The target was the response regulator protein TmoT from Pseudomonas.

Target sequence: MFNSAIISVVDDDELILISLDSLLRSYGYTVNTYNSAYAFLESSGPEQTDCLISDIQMPGMCGVQMYEALAARNAHIPTLFITGMPGLPPQFSPRVRKPEGYFSKPFNTDALLACIERALKRRA

Starting minibinder sequence: SEKIRRIAQSFLAYFALKAHGKKISPERRRALKKLIDKVDDNAFSAEEFKKILKILKEEFSDLFPEFDSFVKKVLKKIQ

Every structure and every effect on binding described here was predicted by computer, and none was measured.

The first design put lysine in place of the binder's Ala13, in helix 1, and scored below the starting sequence, which remained the running best. Alanine had rested against the target's Ser19 and Leu23, whereas the lysine variant could not be placed reliably on the target. A charged side chain was probably hard to accommodate on this partly nonpolar surface.

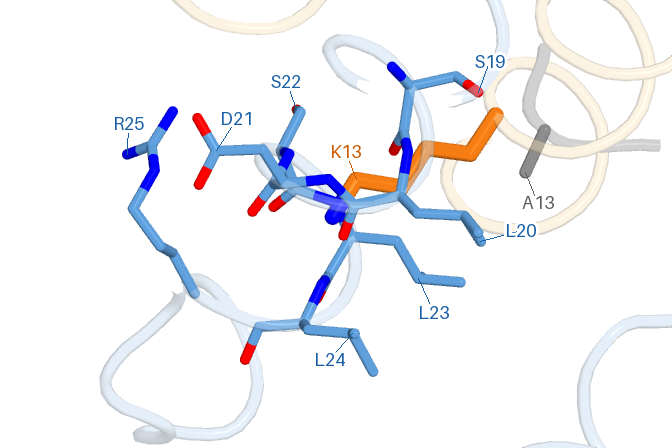
Lysine (orange) in place of Ala13 (gray), overlaid on the earlier pose, with target residues including Ser19, Leu20 and Leu23 in blue. In every panel, a dashed line is a polar contact in that particular model; the text goes by what most predictions agree on, which may be fewer bonds.

Glutamine in place of the binder's Leu17, one turn further along, brought a large predicted gain and became the running best. Leucine had touched the target's Ile16, Ile82 and Pro106. Glutamine exchanged Ile82 for Phe107 and formed a hydrogen bond to that residue's backbone, so reaching this loop may have been the benefit. Nearby, the binder's His20 moved its hydrogen bond from the target's Asp55 to Asp13.

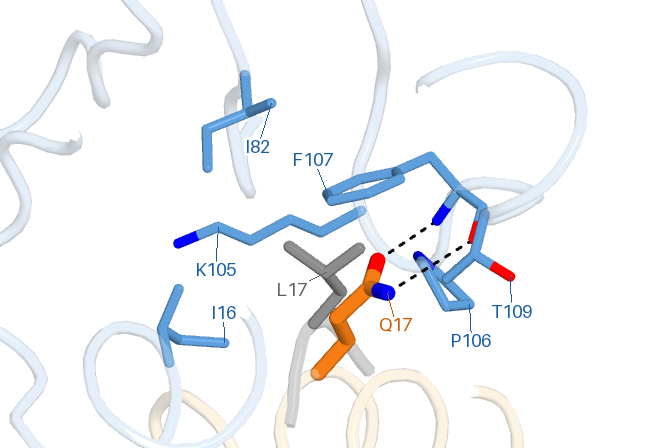
Glutamine in place of Leu17, with the target's Ile16, Ile82, Pro106 and Phe107.

Methionine in place of Leu12, phenylalanine in place of Ala16 and asparagine in place of Lys33 were together predicted to destabilize the complex severely, and were dropped. Leu12 had only grazed the target's Ser19, Ala16 had sat against its Leu15, and Lys33, in helix 2, had formed a salt bridge with its Glu14. No dependable binding geometry emerged. Crowding at position 16 was one plausible cause, but the changes were not separated.

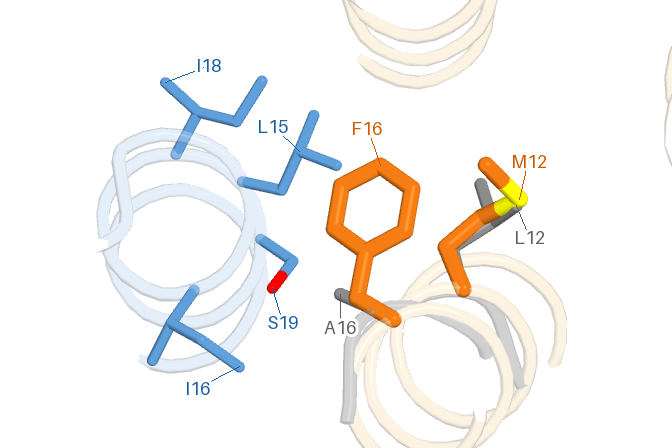
Phenylalanine in place of Ala16 and methionine in place of Leu12, overlaid on the earlier pose beside the target's Leu15, Ile16 and Ser19.

With methionine in place of the binder's Gln17, the next design came out ahead in the prediction and took over as the running best. Methionine gave up the backbone hydrogen bond but kept contact with the target's Ile16, Pro106 and Phe107 and added Lys105. The binder's Lys33 also lost its salt bridge. The fit of a flexible, unbranched side chain seemed to matter more at position 17 than the hydrogen bond.

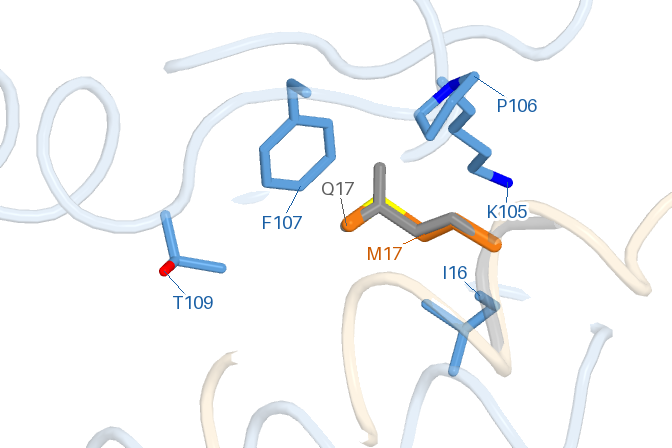
Methionine in place of Gln17, among the target's Ile16, Lys105, Pro106 and Phe107.

A design with glutamine in place of Leu12, tryptophan in place of Ile36 and asparagine in place of Asp40 scored far below the running best. In helix 2, Ile36 had nestled against the target's Leu15, Ile18 and Ser19, while Asp40 had made a hydrogen bond to its Ser22 and a salt bridge to its Arg25. The variant's placement was uncertain. Tryptophan may have been too bulky to fit between the helices, although either other change could have contributed.

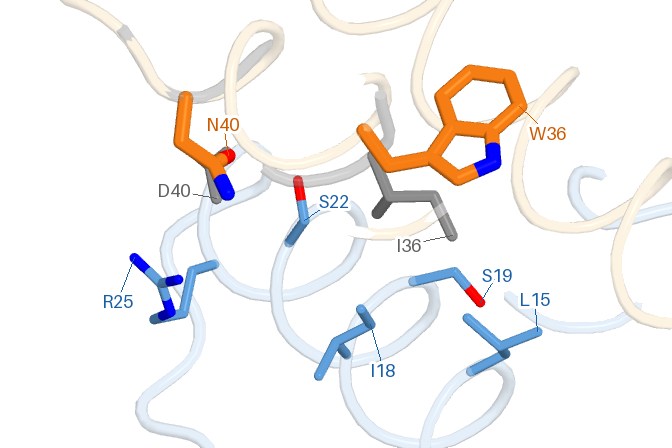
Tryptophan in place of Ile36 and asparagine in place of Asp40, overlaid on the earlier pose with the target's Leu15, Ile18, Ser22 and Arg25.

Tyrosine in place of His20, in the binder's first helix, produced a large predicted loss on its own and was not kept. Histidine had lain against the target's Asp13 and hydrogen-bonded to it, whereas tyrosine lay against Gly84 and Lys105. The longer side chain apparently could not present its hydroxyl to the aspartate, and its new contacts did not compensate.

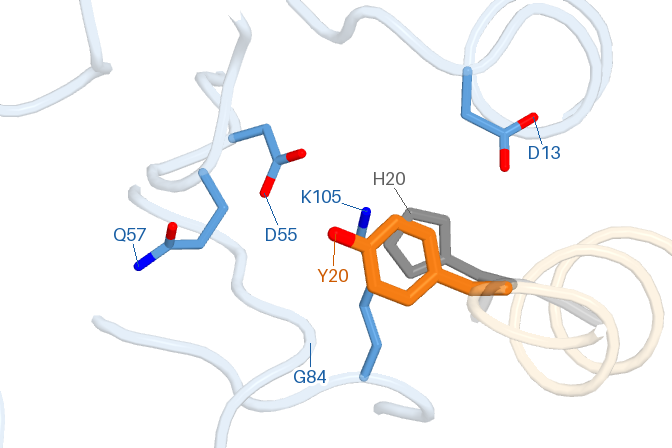
Tyrosine in place of His20, with the target's Asp13, Asp55, Gly84 and Lys105.

Leucine in place of the binder's Gln9, also in helix 1, left the prediction about level, so glutamine stayed. Leucine preserved the packing against the target's Ser22 and Leu23 but could not make the hydrogen bonds to Ser22 and Ser26. Those bonds may have added little net stability, since polar groups must give up bonds to water to form them.

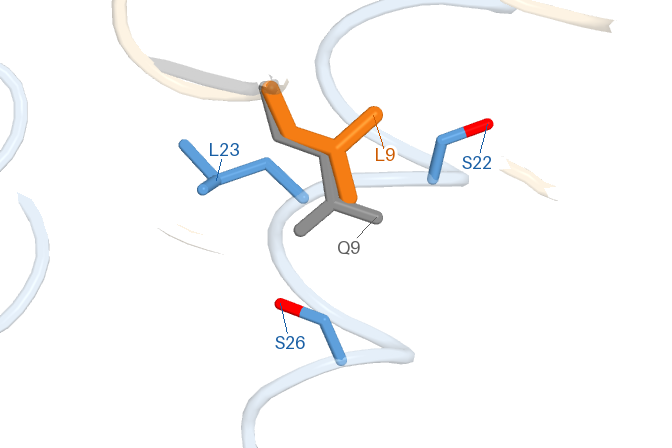
Leucine in place of Gln9, facing the target's Ser22, Leu23 and Ser26.

Lysine in place of Arg6 and phenylalanine in place of Ala13 were jointly predicted to stabilize the complex, and both were carried forward. Lys6, early in helix 1, stayed against the target's Ser26 and Tyr27 but lacked arginine's hydrogen bond to the Ser26 backbone. Where alanine had by now only brushed the target, Phe13 reached its Ile16, Ser19, Leu20, Phe107, Thr109 and Leu112. Elsewhere in the binder, Lys33 regained its salt bridge, Asp40 lost its own, and Ser10 lost a hydrogen bond to the target's Thr109. Filling a largely hydrophobic hollow was the likeliest benefit, though neither change was tried alone.

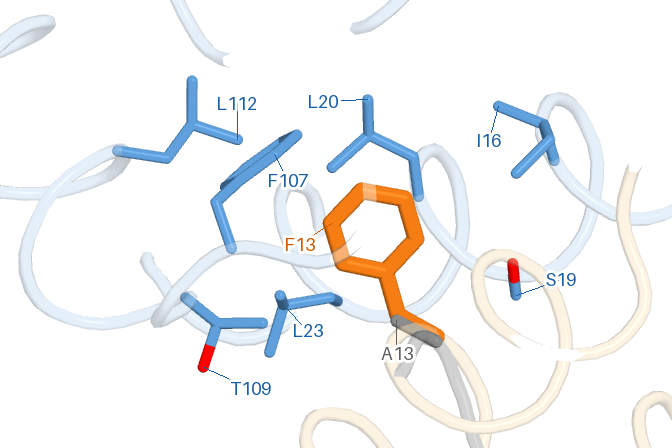
Phenylalanine in place of Ala13, among the target's Ile16, Ser19, Leu20, Phe107, Thr109 and Leu112.

Histidine in place of Tyr14 with leucine in place of Met17 came out far behind in the prediction, leaving the running best intact. The binder's Tyr14 had leaned on the target's Pro106, while histidine merely skimmed Phe107. Leucine retained the target's Lys105 and Phe107 but lost Ile16 and Pro106. Both changes thus withdrew contact from the proline, which may explain their combined cost.

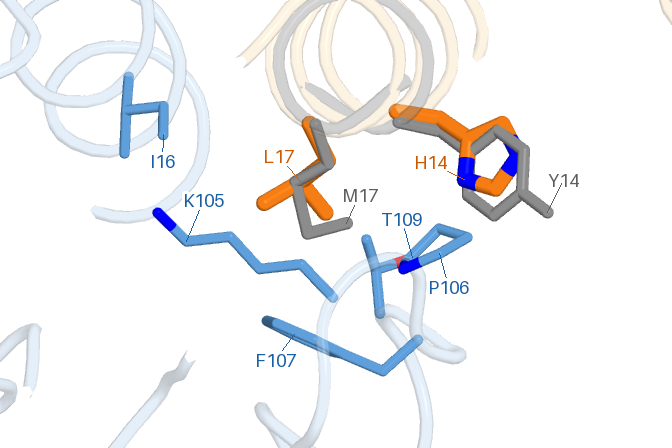
Leucine in place of Met17 and histidine in place of Tyr14, with the target's Ile16, Lys105, Pro106 and Phe107.

Glutamine in place of the binder's Met17, now alongside Phe13, scored about the same as the running best, and methionine was retained. Glutamine touched the same target residues and restored the hydrogen bond to the Phe107 backbone. Methionine's earlier advantage therefore seemed to depend on the surrounding sequence.

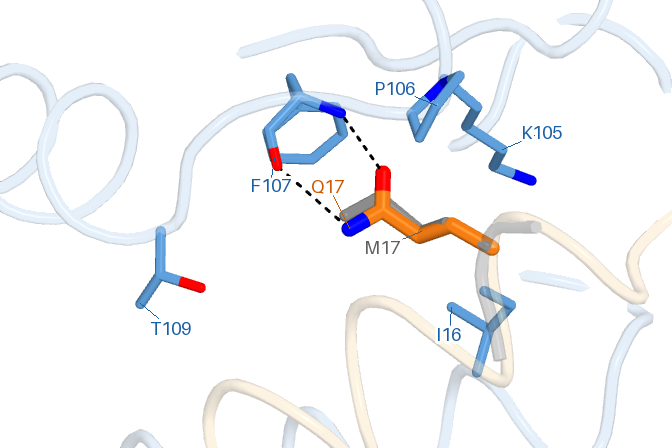
Glutamine in place of Met17, beside the target's Ile16, Lys105, Pro106 and Phe107.

Alanine in place of Tyr14, combined with leucine in place of Asp40, gave a large predicted loss and was set aside. The binder no longer had a well-defined position on the target. Alanine removed the ring that had met the target's Pro106, and leucine could not reproduce aspartate's hydrogen bond to the target's Ser22. Either loss, or both, could have been responsible.

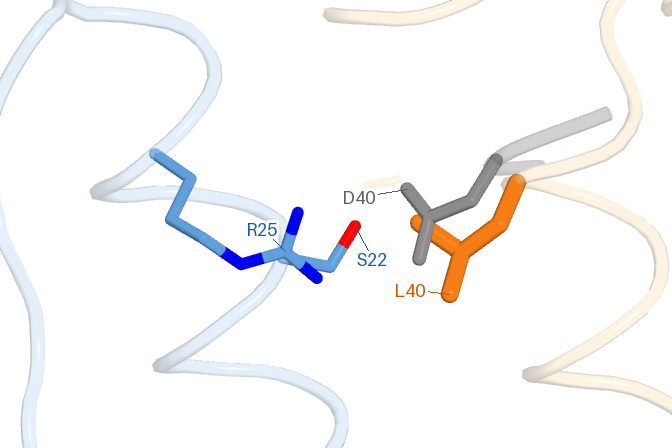
Leucine in place of Asp40, with the target's Ser22 and Arg25.

The next design paired tyrosine in place of His20 with glutamate in place of Asp40, and it scored far below the running best. Glutamate kept the hydrogen bond to the target's Ser22 and recovered the salt bridge with Arg25. Tyrosine again left the target's Asp13 and lay against Gly84 and Lys105. Given its effect alone, tyrosine probably caused the loss, and the added ion pair did not rescue it.

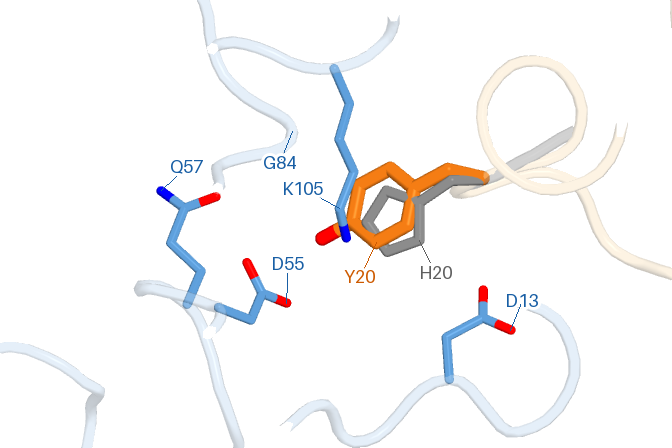
Tyrosine in place of His20, shown with the target's Asp13, Gln57, Gly84 and Lys105.

Histidine in place of Gln9, glutamine in place of Met17 and glutamate in place of Ser69 were predicted to destabilize the complex and were not adopted. His9 lay against the target's Ser22 and Leu23 without the former hydrogen bonds, Gln17 bonded to the backbone of its Phe107, and position 69, in helix 4, made no lasting target contact before or after. Since Gln17 alone had been neutral in this setting, suspicion fell on His9, although an indirect effect of Glu69 remained possible.

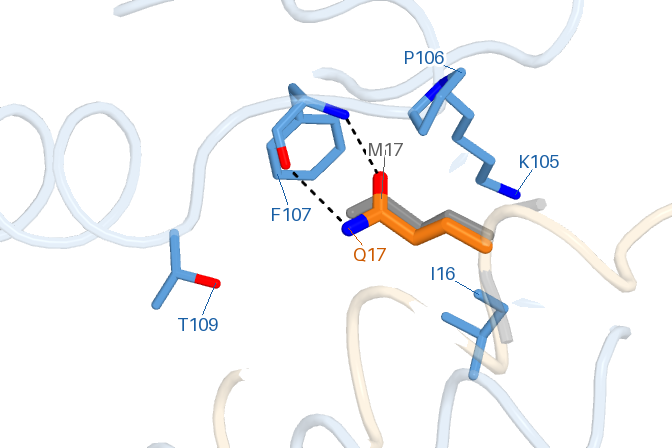
Glutamine in place of Met17, with the target's Ile16, Pro106, Phe107 and Thr109.

Glutamate in place of the binder's Ser10, in helix 1, made no appreciable difference to the prediction and was not retained. Serine had been in marginal contact with the target's Leu23 and Thr109. Glutamate gained a hydrogen bond to the target's Tyr27 but brought its negative charge close to Asp110, and the two effects may have cancelled.

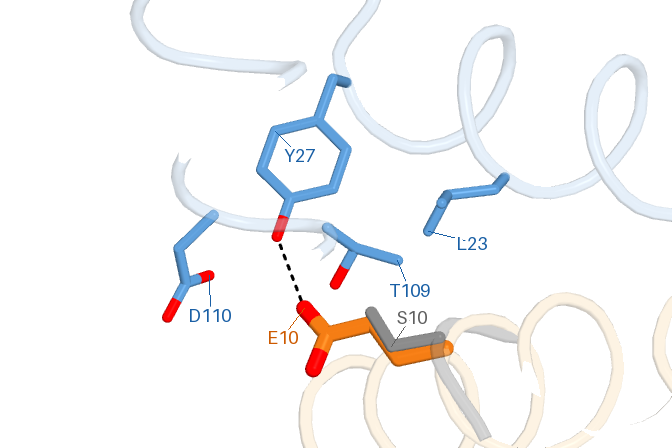
Glutamate in place of Ser10, among the target's Leu23, Tyr27, Thr109 and Asp110.

A design carrying histidine in place of Gln9, phenylalanine in place of Tyr14 and glutamine in place of Met17 came out behind the running best in the prediction. Phe14 preserved the contact with the target's Pro106, and Gln17 again bonded to its Phe107 backbone. His9 touched the target's Ser22, Leu23 and Ser26 but made no hydrogen bonds to them. The similar outcomes of both His9 designs pointed toward their shared changes more than toward the missing tyrosine hydroxyl.

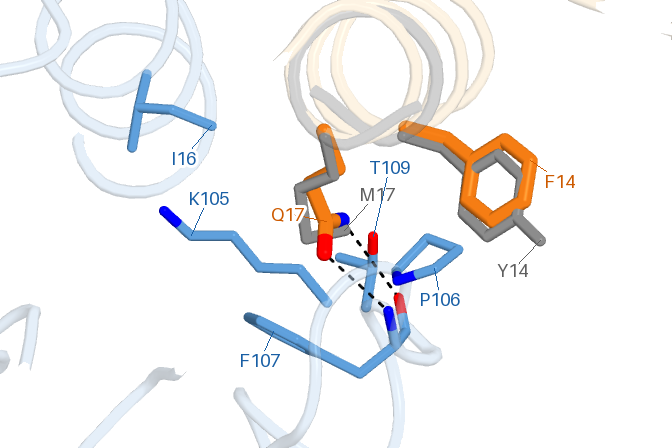
Glutamine in place of Met17 and phenylalanine in place of Tyr14, beside the target's Ile16, Pro106 and Phe107.

Leucine in place of Gly21, phenylalanine in place of Lys38 and valine in place of Ile52 scored above the running best, and all three were kept. Glycine had offered no sustained contact, but Leu21 reached from helix 1 to the target's loop residues Gly84 and Lys105. The binder's Phe13 and Ala16 meanwhile lost touch with the target's Ile16. Positions 38 and 52, in helices 2 and 3, stayed out of the interface. Leu21 offered the most direct explanation, though the other changes might have acted through the binder's fold.

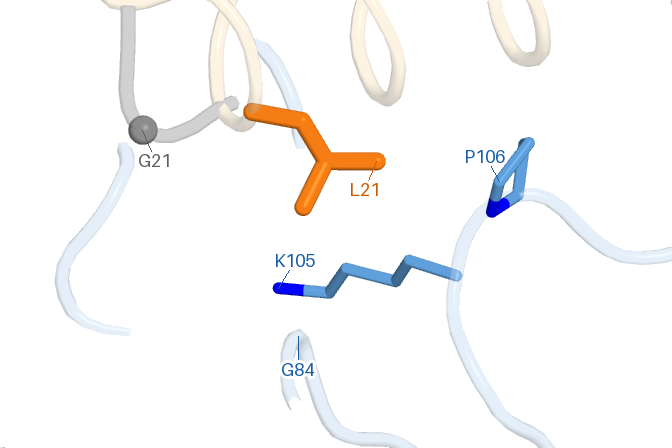
Leucine in place of Gly21, with the target's Gly84, Lys105 and Pro106.

With isoleucine in place of the binder's Lys33, predicted stability was essentially unchanged, and lysine stayed. Lysine had lain along the target's Glu14 and Ile18, while isoleucine touched only Ile18. This suggested that the positive charge and the contact with Glu14 were dispensable here.

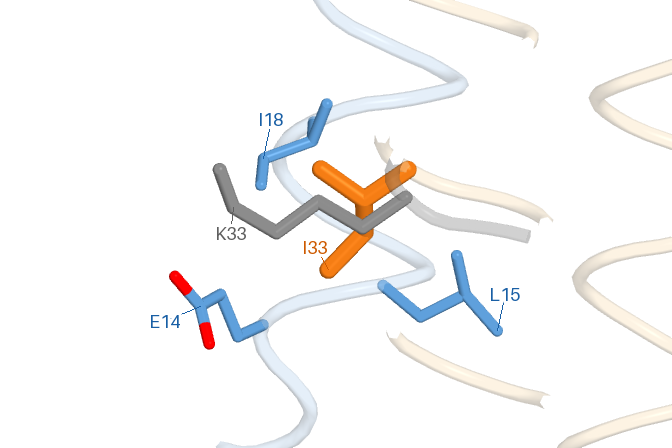
Isoleucine in place of Lys33, facing the target's Glu14, Leu15 and Ile18.

Methionine in place of Lys6 and leucine in place of Tyr14 were predicted to destabilize the complex greatly, and both were discarded. Lysine had rested on the target's Ser26 and Tyr27, and tyrosine on its Pro106, but neither replacement held a consistent contact. Helix 1 apparently lost two supports at once, and their shares of the loss could not be told apart.

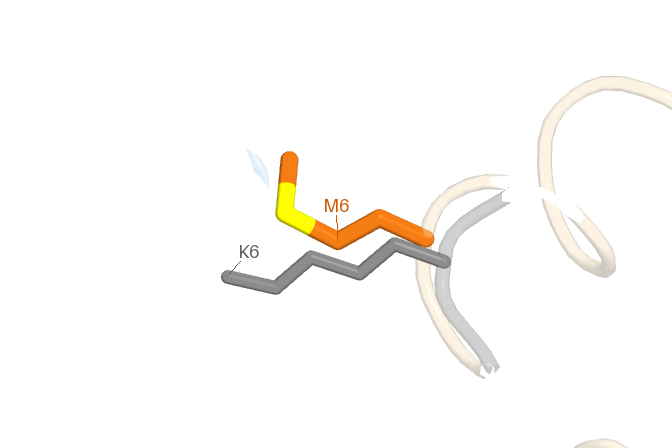
Methionine in place of Lys6, with the old binder overlaid on the new pose and no target residue near enough to be drawn.

The best design overall was the one that introduced Leu21, Phe38 and Val52 while inheriting Lys6, Phe13 and Met17. It scored far above the starting sequence, and its interface was predicted with confidence.

Its sequence: SEKIRKIAQSFLFYFAMKAHLKKISPERRRALKKLIDFVDDNAFSAEEFKKVLKILKEEFSDLFPEFDSFVKKVLKKIQ

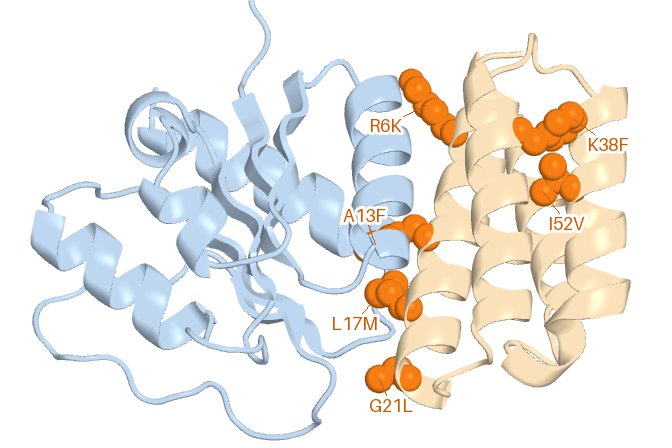
The whole final complex, with the target in pale blue, the binder in pale orange and the side chains that differ from the start as orange spheres.

The predictions favored a binder whose first helix lay across both a helical face of TmoT and the neighboring loops. At binder position 13 they favored a large hydrophobic ring reaching the target's Leu20 and Phe107. At position 17 they favored a flexible, unbranched side chain, methionine or glutamine, against the target's Ile16 and the loop from Lys105 to Phe107. Position 20 did better with histidine bonded to the target's Asp13, and leucine at 21 extended the interface to its Gly84. A six-membered aromatic ring at 14 appeared useful against the target's Pro106. The evidence for Phe13, Tyr14 and Leu21 came only from combined changes.

Around this center, the binder's Lys6 and Gln9 met the target between Ser22 and Tyr27. In helix 2, Leu32 and Ile36 covered the target's Leu15 and Ile18, flanked by Arg29, which paired with the target's Asp13, and Asp40, which bonded to its Ser22. Arg29 and Leu32 were never varied. Leucine at 9, glutamate at 10 and isoleucine at 33 were tolerated without predicted benefit.

The clearest things to avoid, by these predictions, were lysine at 13, leucine at 17 and tyrosine at 20. Less certainly, because other changes accompanied them, the predictions also disfavored histidine at 9, bulky rings at 16 or 36, uncharged replacements for Asp40, and histidine, alanine or leucine in place of Tyr14.